User: What surface of plastocyanin from Methylobacterium does this nanobody cover?

Target: MPSRNRRLRPLLLVGTMALAGLCAAADSARATLASTTRVVLQKGRHYVPTDLFLRLGDTITLRNEDSSQTHHAFIEADRFSFDAGDQEPGTETRLVLNEPGDFVIQCGIHPKMKLTIHVQ

Starting nanobody: EVQLLESGGGEVQPGGSLRLSCAASGFTVSSYNMSWYRQAPGKQREWVSTISRSGFTFYAESVKGRFTISRDNAKNTLYLQMSSLRAEDTAVYYCATPRDPRLFTTEADEMDYWGQGTLVTVKP

The predicted pose of the binder on its target:
């Protein structure tokens, strides 16, 4: 006995619409918990801004806006290090902050370039 | 007592290579930010390269891609491998470090320990 006339159970699509609503609510909750990305410019041999307050999981995007200068951002702390490598003009480098504390980003080519990051 | 002693300088043709050494005593090179400087006749002392305590390497634009800084912790020695040498690389080369092992700087006036220098001459 084939159950081939079960095609007319498109009423089960009502359940799909309810699931779609639940998925939308879950996506909204995830969006509320999403980490933040902050842009920092490397321009005129300065970081802009020079201080940032961040939460764990936030991302910094370092953007080299010096048209003729390479930069080299780095962090060297007791429990955390980061080396951006050479940052050619017009490039971006991402850093995710997964350690709480205060960190100083310097430039290894221009050590007076400093950005202080406060991660809570 | 802290001492830094450079060696490996000499004459070389344009496009040639040299490896400079900086033997350290009285401290551990891997605990410090170690730098190379150079001084051409009639010019101010110029930063060339730095290796950080963690081993990150940094270069002045004029030498990037041609010079490589490194260290050998077992020999307590800093190196500068120079290649594709040009006439403008002619200088006395120095290794240097601040007294504070955690200070990262490329300013010559913030360096406390200097070697005596080794002469590199690039001739046509």
């Amino acid at each position: 006995m084939p159950s081939r006339n079960r095609r007319l159970r498109p009423l089960l699509l009502v359940g799909t619409m309810a699931l779609a609503g639940l998925c939308a609510a879950a996506d909204s909750a995830r969006a509320t918990l999403a980490s933040t990305t902050r842009v920092v410019l490397q321009k005129g041999r300065h970081y802009v801004p020079t201080d940032l307050f961040l939460r764990l999981g936030d991302t910094i995007t370092l953007r080299n806006e010096d048209s003729s200068q390479t930069h080299h951002a780095f962090i060297e702390a007791d429990r955390f290090s980061f080396d951006a490598g050479d940052q050619e003009p017009g490039t971006e480098t991402r850093l995710v902050l997964n350690e709480p504390g205060d960190f100083v980003i310097q430039c290894g080519i221009h050590p007076k370039m400093k950005l202080t990051i406060h991660v809570q | 007592e802290v001492q830094l002693l450079e060696s490996g300088g000499g004459e070389v043709q344009p496009g040639g290579s040299l490896r400079l050494s900086c033997a350290a005593s009285g401290f551990t090179v891997s605990s410090y930010n170690m730098s190379w400087y150079r001084q051409a006749p009639g010019k101010q002392r110029e930063w060339v390269s730095t290796i950080s305590r963690s081993g990150f390497t940094f270069y002045a634009e004029s030498v990037k891609g041609r010079f490589t800084i490194s260290r050998d912790n077992a020999k307590n020695t800093l190196y500068l491998q120079m290649s594709s040498l040009r006439a403008e690389d002619t200088a006395v080369y120095y290794c240097a470090t601040p007294r504070d092992p955690r200070l990262f700087t490329t300013e010559a006036d913030e360096m406390d320990y200097w070697g005596q220098g080794t002469l590199v001459t690039v001739k046509p």

Expert: It covers a patch of strands and adjoining loops. The target's F74, G108, I109 and P111 form a largely nonpolar area, with the acidic E76, D78, D83 and D86 also in the site. Numbering is sequential along each chain and follows no antibody scheme. All structures and binding changes here are computed, not measured.

User: Take the start as the reference, the best design so far. The binder's F104, in CDR3, rests against the target's F74, G108 and P111. Does F104R disrupt association?

Expert: Yes, association is predicted to be severely disrupted, so F104 stays. The variant has no reliable pose from which to read contacts. A flexible, charged arginine is probably a poor substitute for a ring on this nonpolar surface.

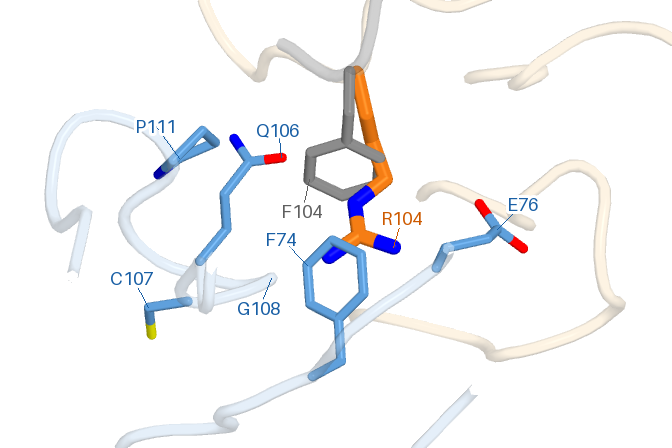
F104R is laid onto the earlier pose, with the old side chain gray, the new one orange and target residues, including F74, G108 and P111, blue. The close-ups each come from a single predicted structure, whose polar contacts are dashed; a bond that most other predictions lack is treated as absent in the text.

User: In CDR2, R53 forms a salt bridge with the target's E76, and F56 lies against its F74, S81, F82 and D83. Is R53H/F56V a stronger binder than the reference, or a weaker one?

Expert: A much weaker one, by prediction, and its placement is uncertain. Histidine is mostly uncharged and valine covers less surface than phenylalanine, so either edit could be responsible.

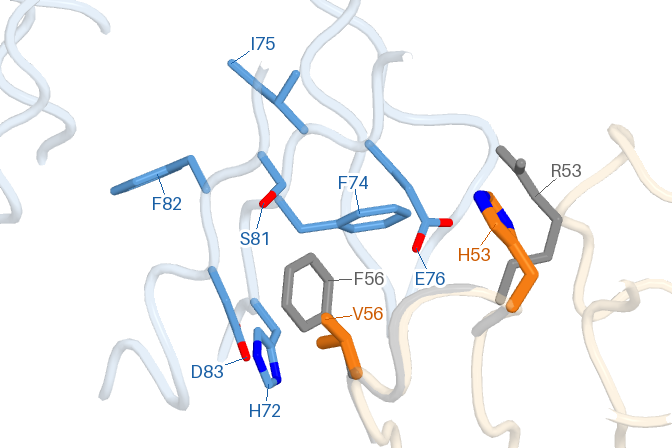
R53H/F56V is overlaid on the earlier pose near target residues F74, E76, S81, F82 and D83.

User: F58, also in CDR2, touches the target's H72, F74 and G108. Should F58T go into affinity maturation?

Expert: No; it is expected to undermine binding badly. No dependable pose emerges, but threonine is probably too small and polar to fill the space the ring occupies.

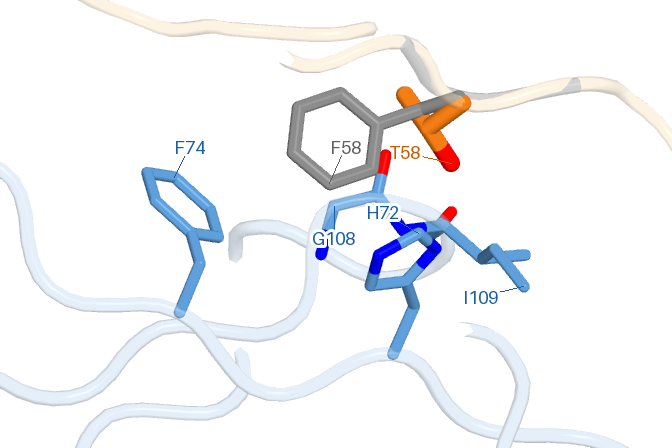
F58T is placed on the earlier pose beside target residues H72, F74, G108 and I109.

User: F56Y/R102N changes the ring lying along target residues S81 to D83 and a CDR3 arginine paired with the target's D78. Does it disrupt association?

Expert: Yes, predicted association suffers greatly, and the binding geometry is unresolved. The added hydroxyl may be hard to accommodate, or the lost salt bridge may matter; this step cannot separate the two.

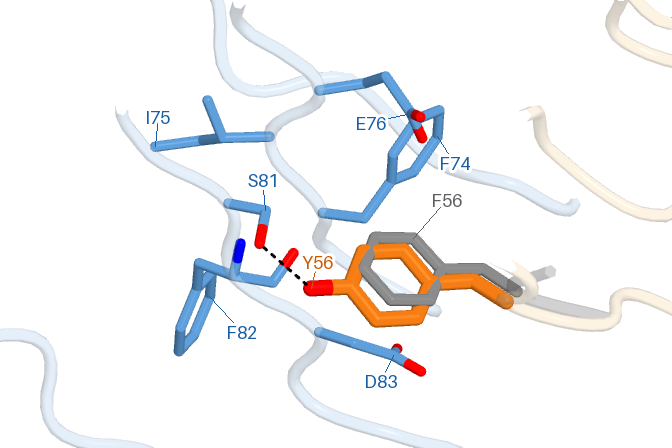
F56Y is shown with target residues F74, E76, S81, F82 and D83.

User: S54, in CDR2, sits against the target's E76 and hydrogen-bonds to it through both backbone and side chain. R102 pairs with the target's D78. Is S54D/R102T stronger or weaker than the reference?

Expert: Far weaker in the predictions, with no trustworthy pose. Adding a negative charge and removing a positive one could both be unfavorable beside acidic target residues, though neither edit is isolated here.

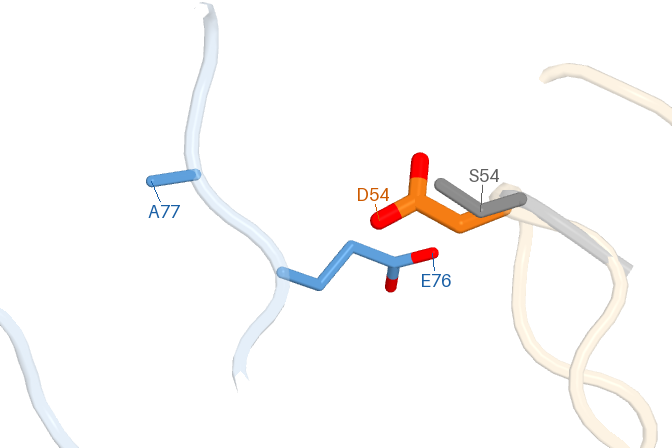
S54D is laid onto the earlier pose next to target residues E76 and A77.

User: The binder's F56 and F104 both lean on the target's F74. Should F56W/F104V be carried forward?

Expert: No; modelled binding falls sharply, and the variant cannot be placed with confidence. Tryptophan may crowd one site while valine underfills the other, but their shares of the loss are unknown.

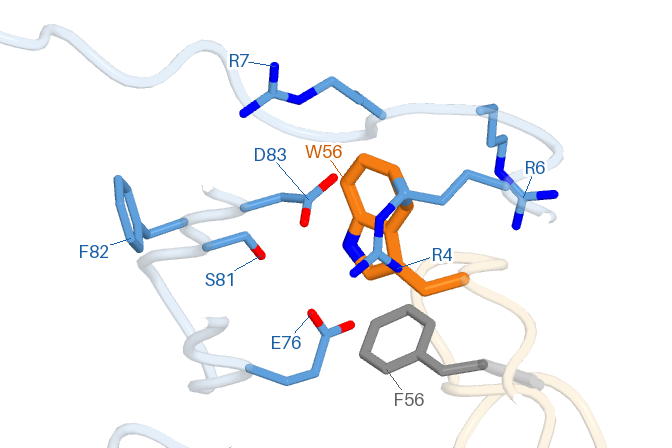
F56W appears with target residues R4, R6, R7, E76, S81, F82 and D83.

User: S52, in CDR2, hydrogen-bonds to the target's E76. Does S52G disrupt association?

Expert: Yes, predicted binding weakens, though less drastically than in the earlier steps. Glycine makes no stable target contact, and the binder's E61 now lies near the like-charged E88 of the target. The missing hydroxyl is a likely cause, perhaps compounded by that repulsion.

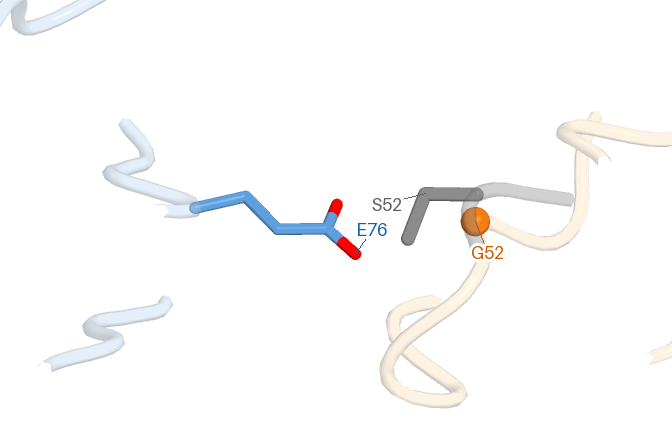
S52G is shown beside the target's E76.

User: What about F56W alone, replacing the ring that meets the target's F74 and S81 to D83? Stronger or weaker?

Expert: Much weaker, as computed, and without a credible pose. This edit is therefore damaging even with the binder's F104 intact. The site probably needs the size and shape of phenylalanine, and being aromatic is not enough.

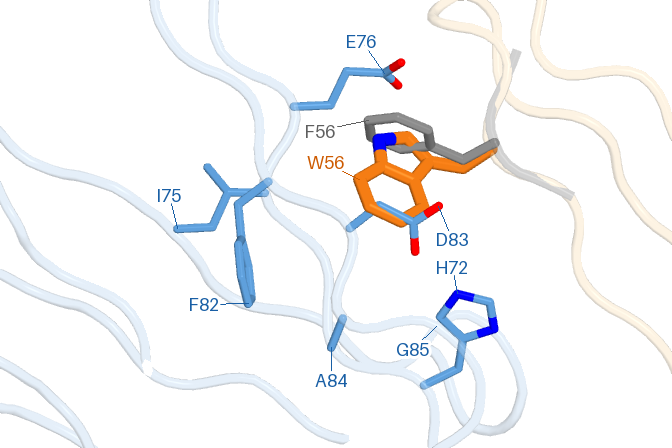
F56W is overlaid on the earlier pose among target residues H72, I75, E76, F82 and D83.

User: S54Y/F58Q replaces a serine bonded to the target's E76 and a ring touching its H72, F74 and G108. Should the pair go into maturation?

Expert: No; it is predicted to undermine binding severely, leaving the contacts uncertain. Losing the ring at binder position 58 could be enough, as F58T suggests, but the bulky tyrosine may also contribute.

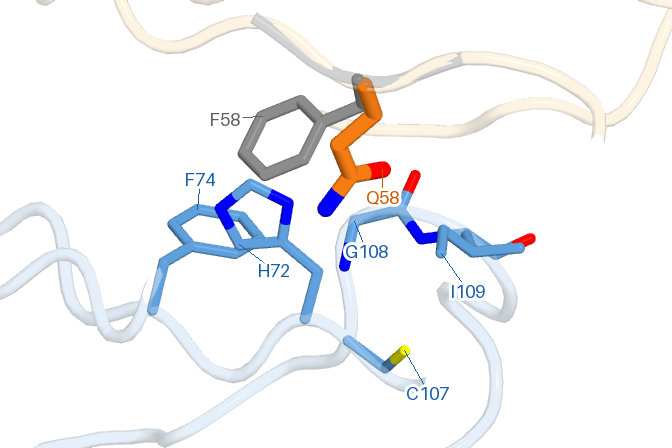
F58Q is placed on the earlier pose near target residues H72, F74, G108 and I109.

User: Does R53T, which removes the arginine salt-bridged to the target's E76, disrupt association?

Expert: Yes, the computed loss is large, and no convincing pose remains. This single edit shows that the arginine matters to the prediction, probably because its reach and positive charge suit the glutamate. The reference is still the starting design.

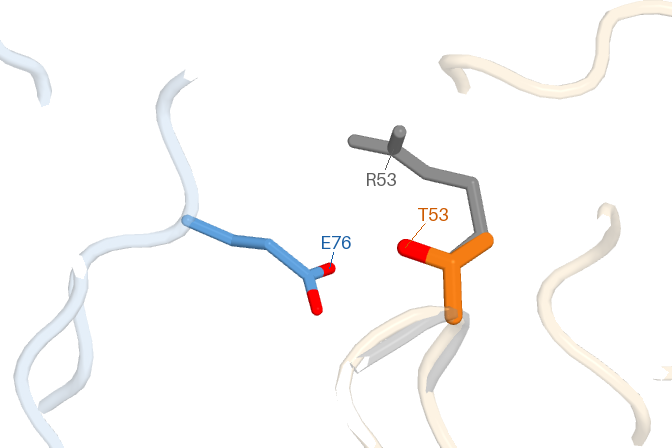
R53T is laid onto the earlier pose beside the target's E76.

User: S54K replaces the serine that bonds to the target's E76 through backbone and hydroxyl. Is this a stronger binder or a weaker one?

Expert: A far stronger one, by prediction, and it becomes the reference. K54 gives up the hydroxyl's bond but keeps the backbone bond and packing with E76, and adds a hydrogen bond to the backbone of the target's A77. Its longer reach probably helps, and its charge may suit the acidic surroundings, although no salt bridge from it appears.

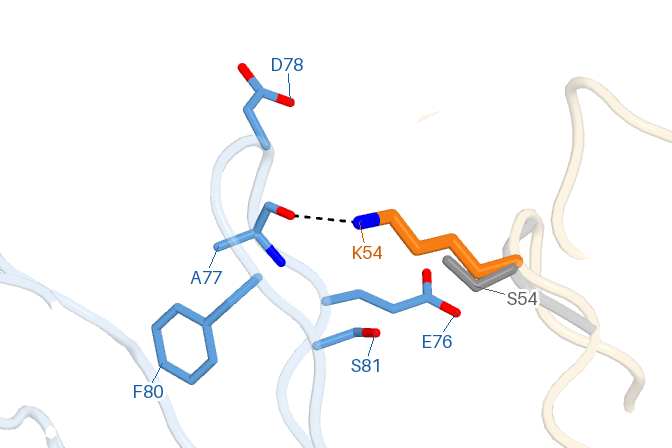
S54K is shown with target residues E76, A77, D78, F80 and S81.

User: N33, in CDR1, only grazes the target's E76. Should N33Y join S54K?

Expert: It is optional; predicted binding is about the same, so the reference keeps N33. The tyrosine rests on the target's F74 and hydrogen-bonds to E76, while the binder's R53 picks up a backbone hydrogen bond and a salt bridge to E76 in this pose. These added contacts do not explain the flat result.

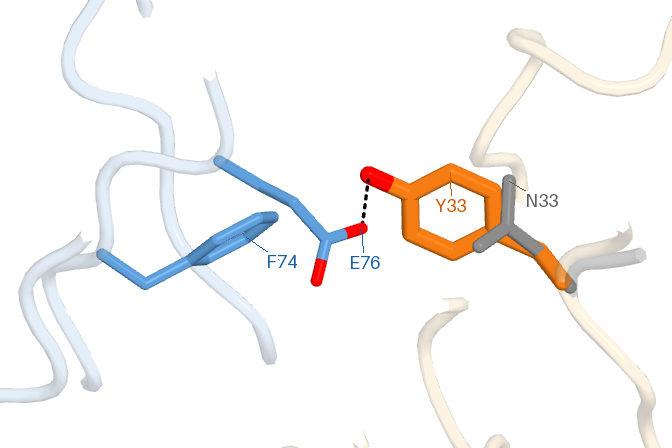
N33Y appears beside target residues F74 and E76.

User: Back at the CDR3 ring that covers the target's F74, G108 and P111, does F104Y disrupt association?

Expert: No, association is predicted to improve, making S54K/F104Y the reference. Tyrosine preserves that packing and adds a hydrogen bond to the backbone of the target's G108. Unlike arginine, it offers a polar group while keeping the ring, which probably explains the difference.

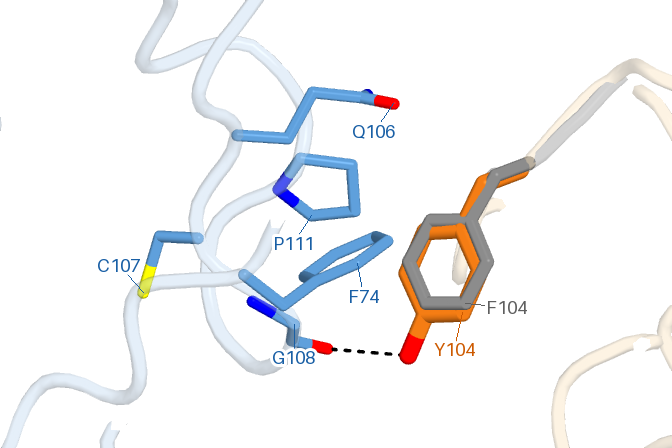
F104Y is shown with target residues F74, Q106, C107, G108 and P111.

User: Y59, in CDR2, has only marginal contact with the target's I109. Is Y59F stronger or weaker than the reference?

Expert: Neither; it is expected to bind about equally well, and Y59 stays. Phenylalanine likewise just brushes I109, which suggests that the hydroxyl does little for this interface.

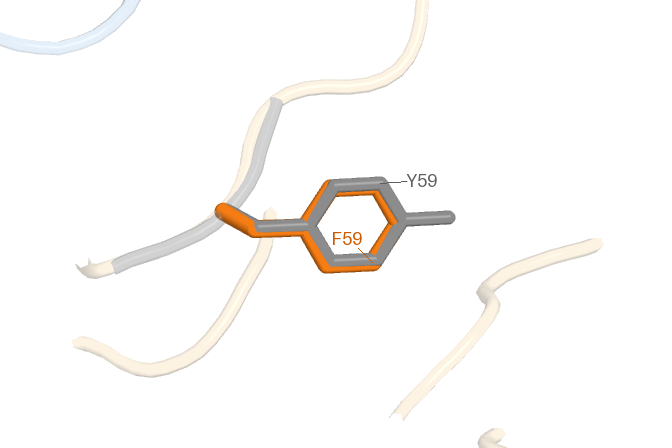
Y59F is shown with no target residue close enough to be drawn.

User: N33Y/T106N changes the asparagine skimming the target's E76 and a CDR3 threonine resting on its P111. Should the pair go into maturation?

Expert: Yes; it boosts predicted binding, and both edits enter the reference. Y33 lies against the target's F74 and E76 and hydrogen-bonds to the latter. N106 keeps the P111 contact and bonds to the backbone of the target's I109. Elsewhere, the binder's K54 meets the target's S81, Y104 gains a backbone hydrogen bond to the target's Q106, and E107 settles against the target's K112.

Since N33Y made little difference earlier, the new asparagine bond is a plausible contributor. However, that step preceded F104Y, and T106N is not tested alone, so the credit belongs to the pair.

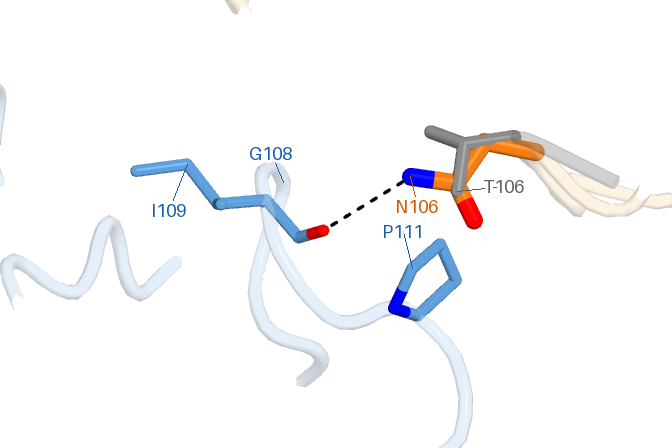
T106N appears with target residues G108, I109 and P111.

User: The binder's F58 contacts the target's H72, F74 and G108. Its Y104 covers the target's F74, G108 and P111 and hydrogen-bonds to Q106 and G108. Does F58T/Y104I disrupt association?

Expert: Yes, modelled association is severely disrupted, with no reliable pose, and the reference stands. F58T was already very costly alone, so the effect of isoleucine is unclear, although it removes both a ring and a bonding hydroxyl.

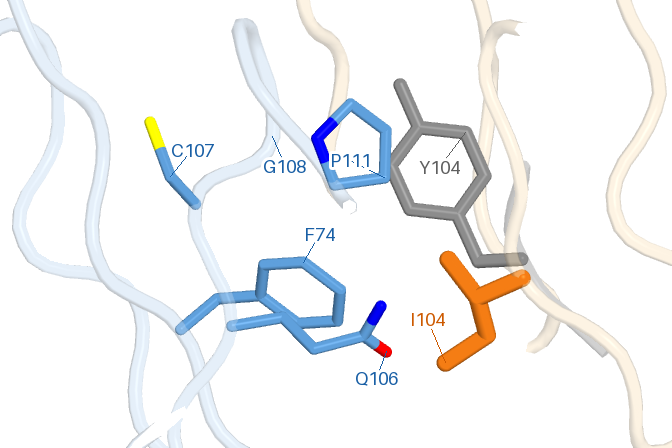
Y104I is overlaid on the earlier pose near target residues F74, Q106, G108 and P111.

User: Which design ranks best overall?

Expert: N33Y/S54K/F104Y/T106N, which has a confidently modelled interface and is predicted to bind far better than the start.

Its sequence: EVQLLESGGGEVQPGGSLRLSCAASGFTVSSYYMSWYRQAPGKQREWVSTISRKGFTFYAESVKGRFTISRDNAKNTLYLQMSSLRAEDTAVYYCATPRDPRLYTNEADEMDYWGQGTLVTVKP

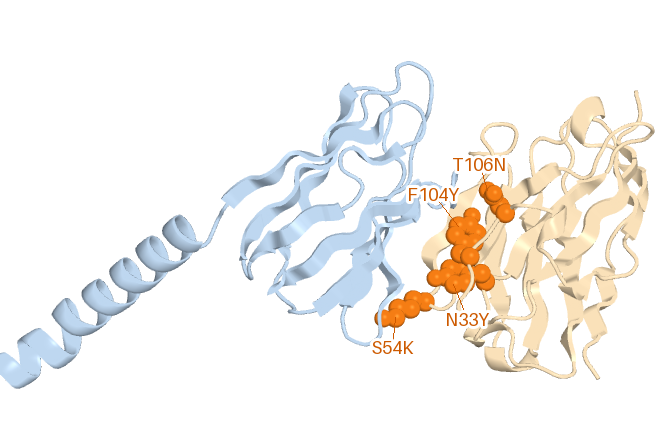
The whole final complex shows the target in pale blue and the binder in pale orange, with side chains that differ from the start as orange spheres.

User: What does this target want from a binder?

Expert: The predictions favor well-fitted aromatic rings around the target's F74: phenylalanine at binder positions 56 and 58, and tyrosine at 104, where it can also bond to the target's backbone. Around the target's E76, they favor hydrogen-bond donors and positive charge from CDR2, with serine at 52, arginine at 53 and lysine at 54. The binder's Y33 and N106 are favored together. Every predicted gain comes with a new hydrogen bond to the target's backbone while existing packing is kept.

The binder's W47, K64 and E107 meet the target's I109, D86 and K112 respectively, but their importance is untested.

The predictions argue against shrinking the ring at binder position 58, enlarging 56 to tryptophan, placing arginine at 104, or removing the E76 partners at 52 and 53. Negative charge at 54 also looks unwise, though that evidence comes only from a paired edit.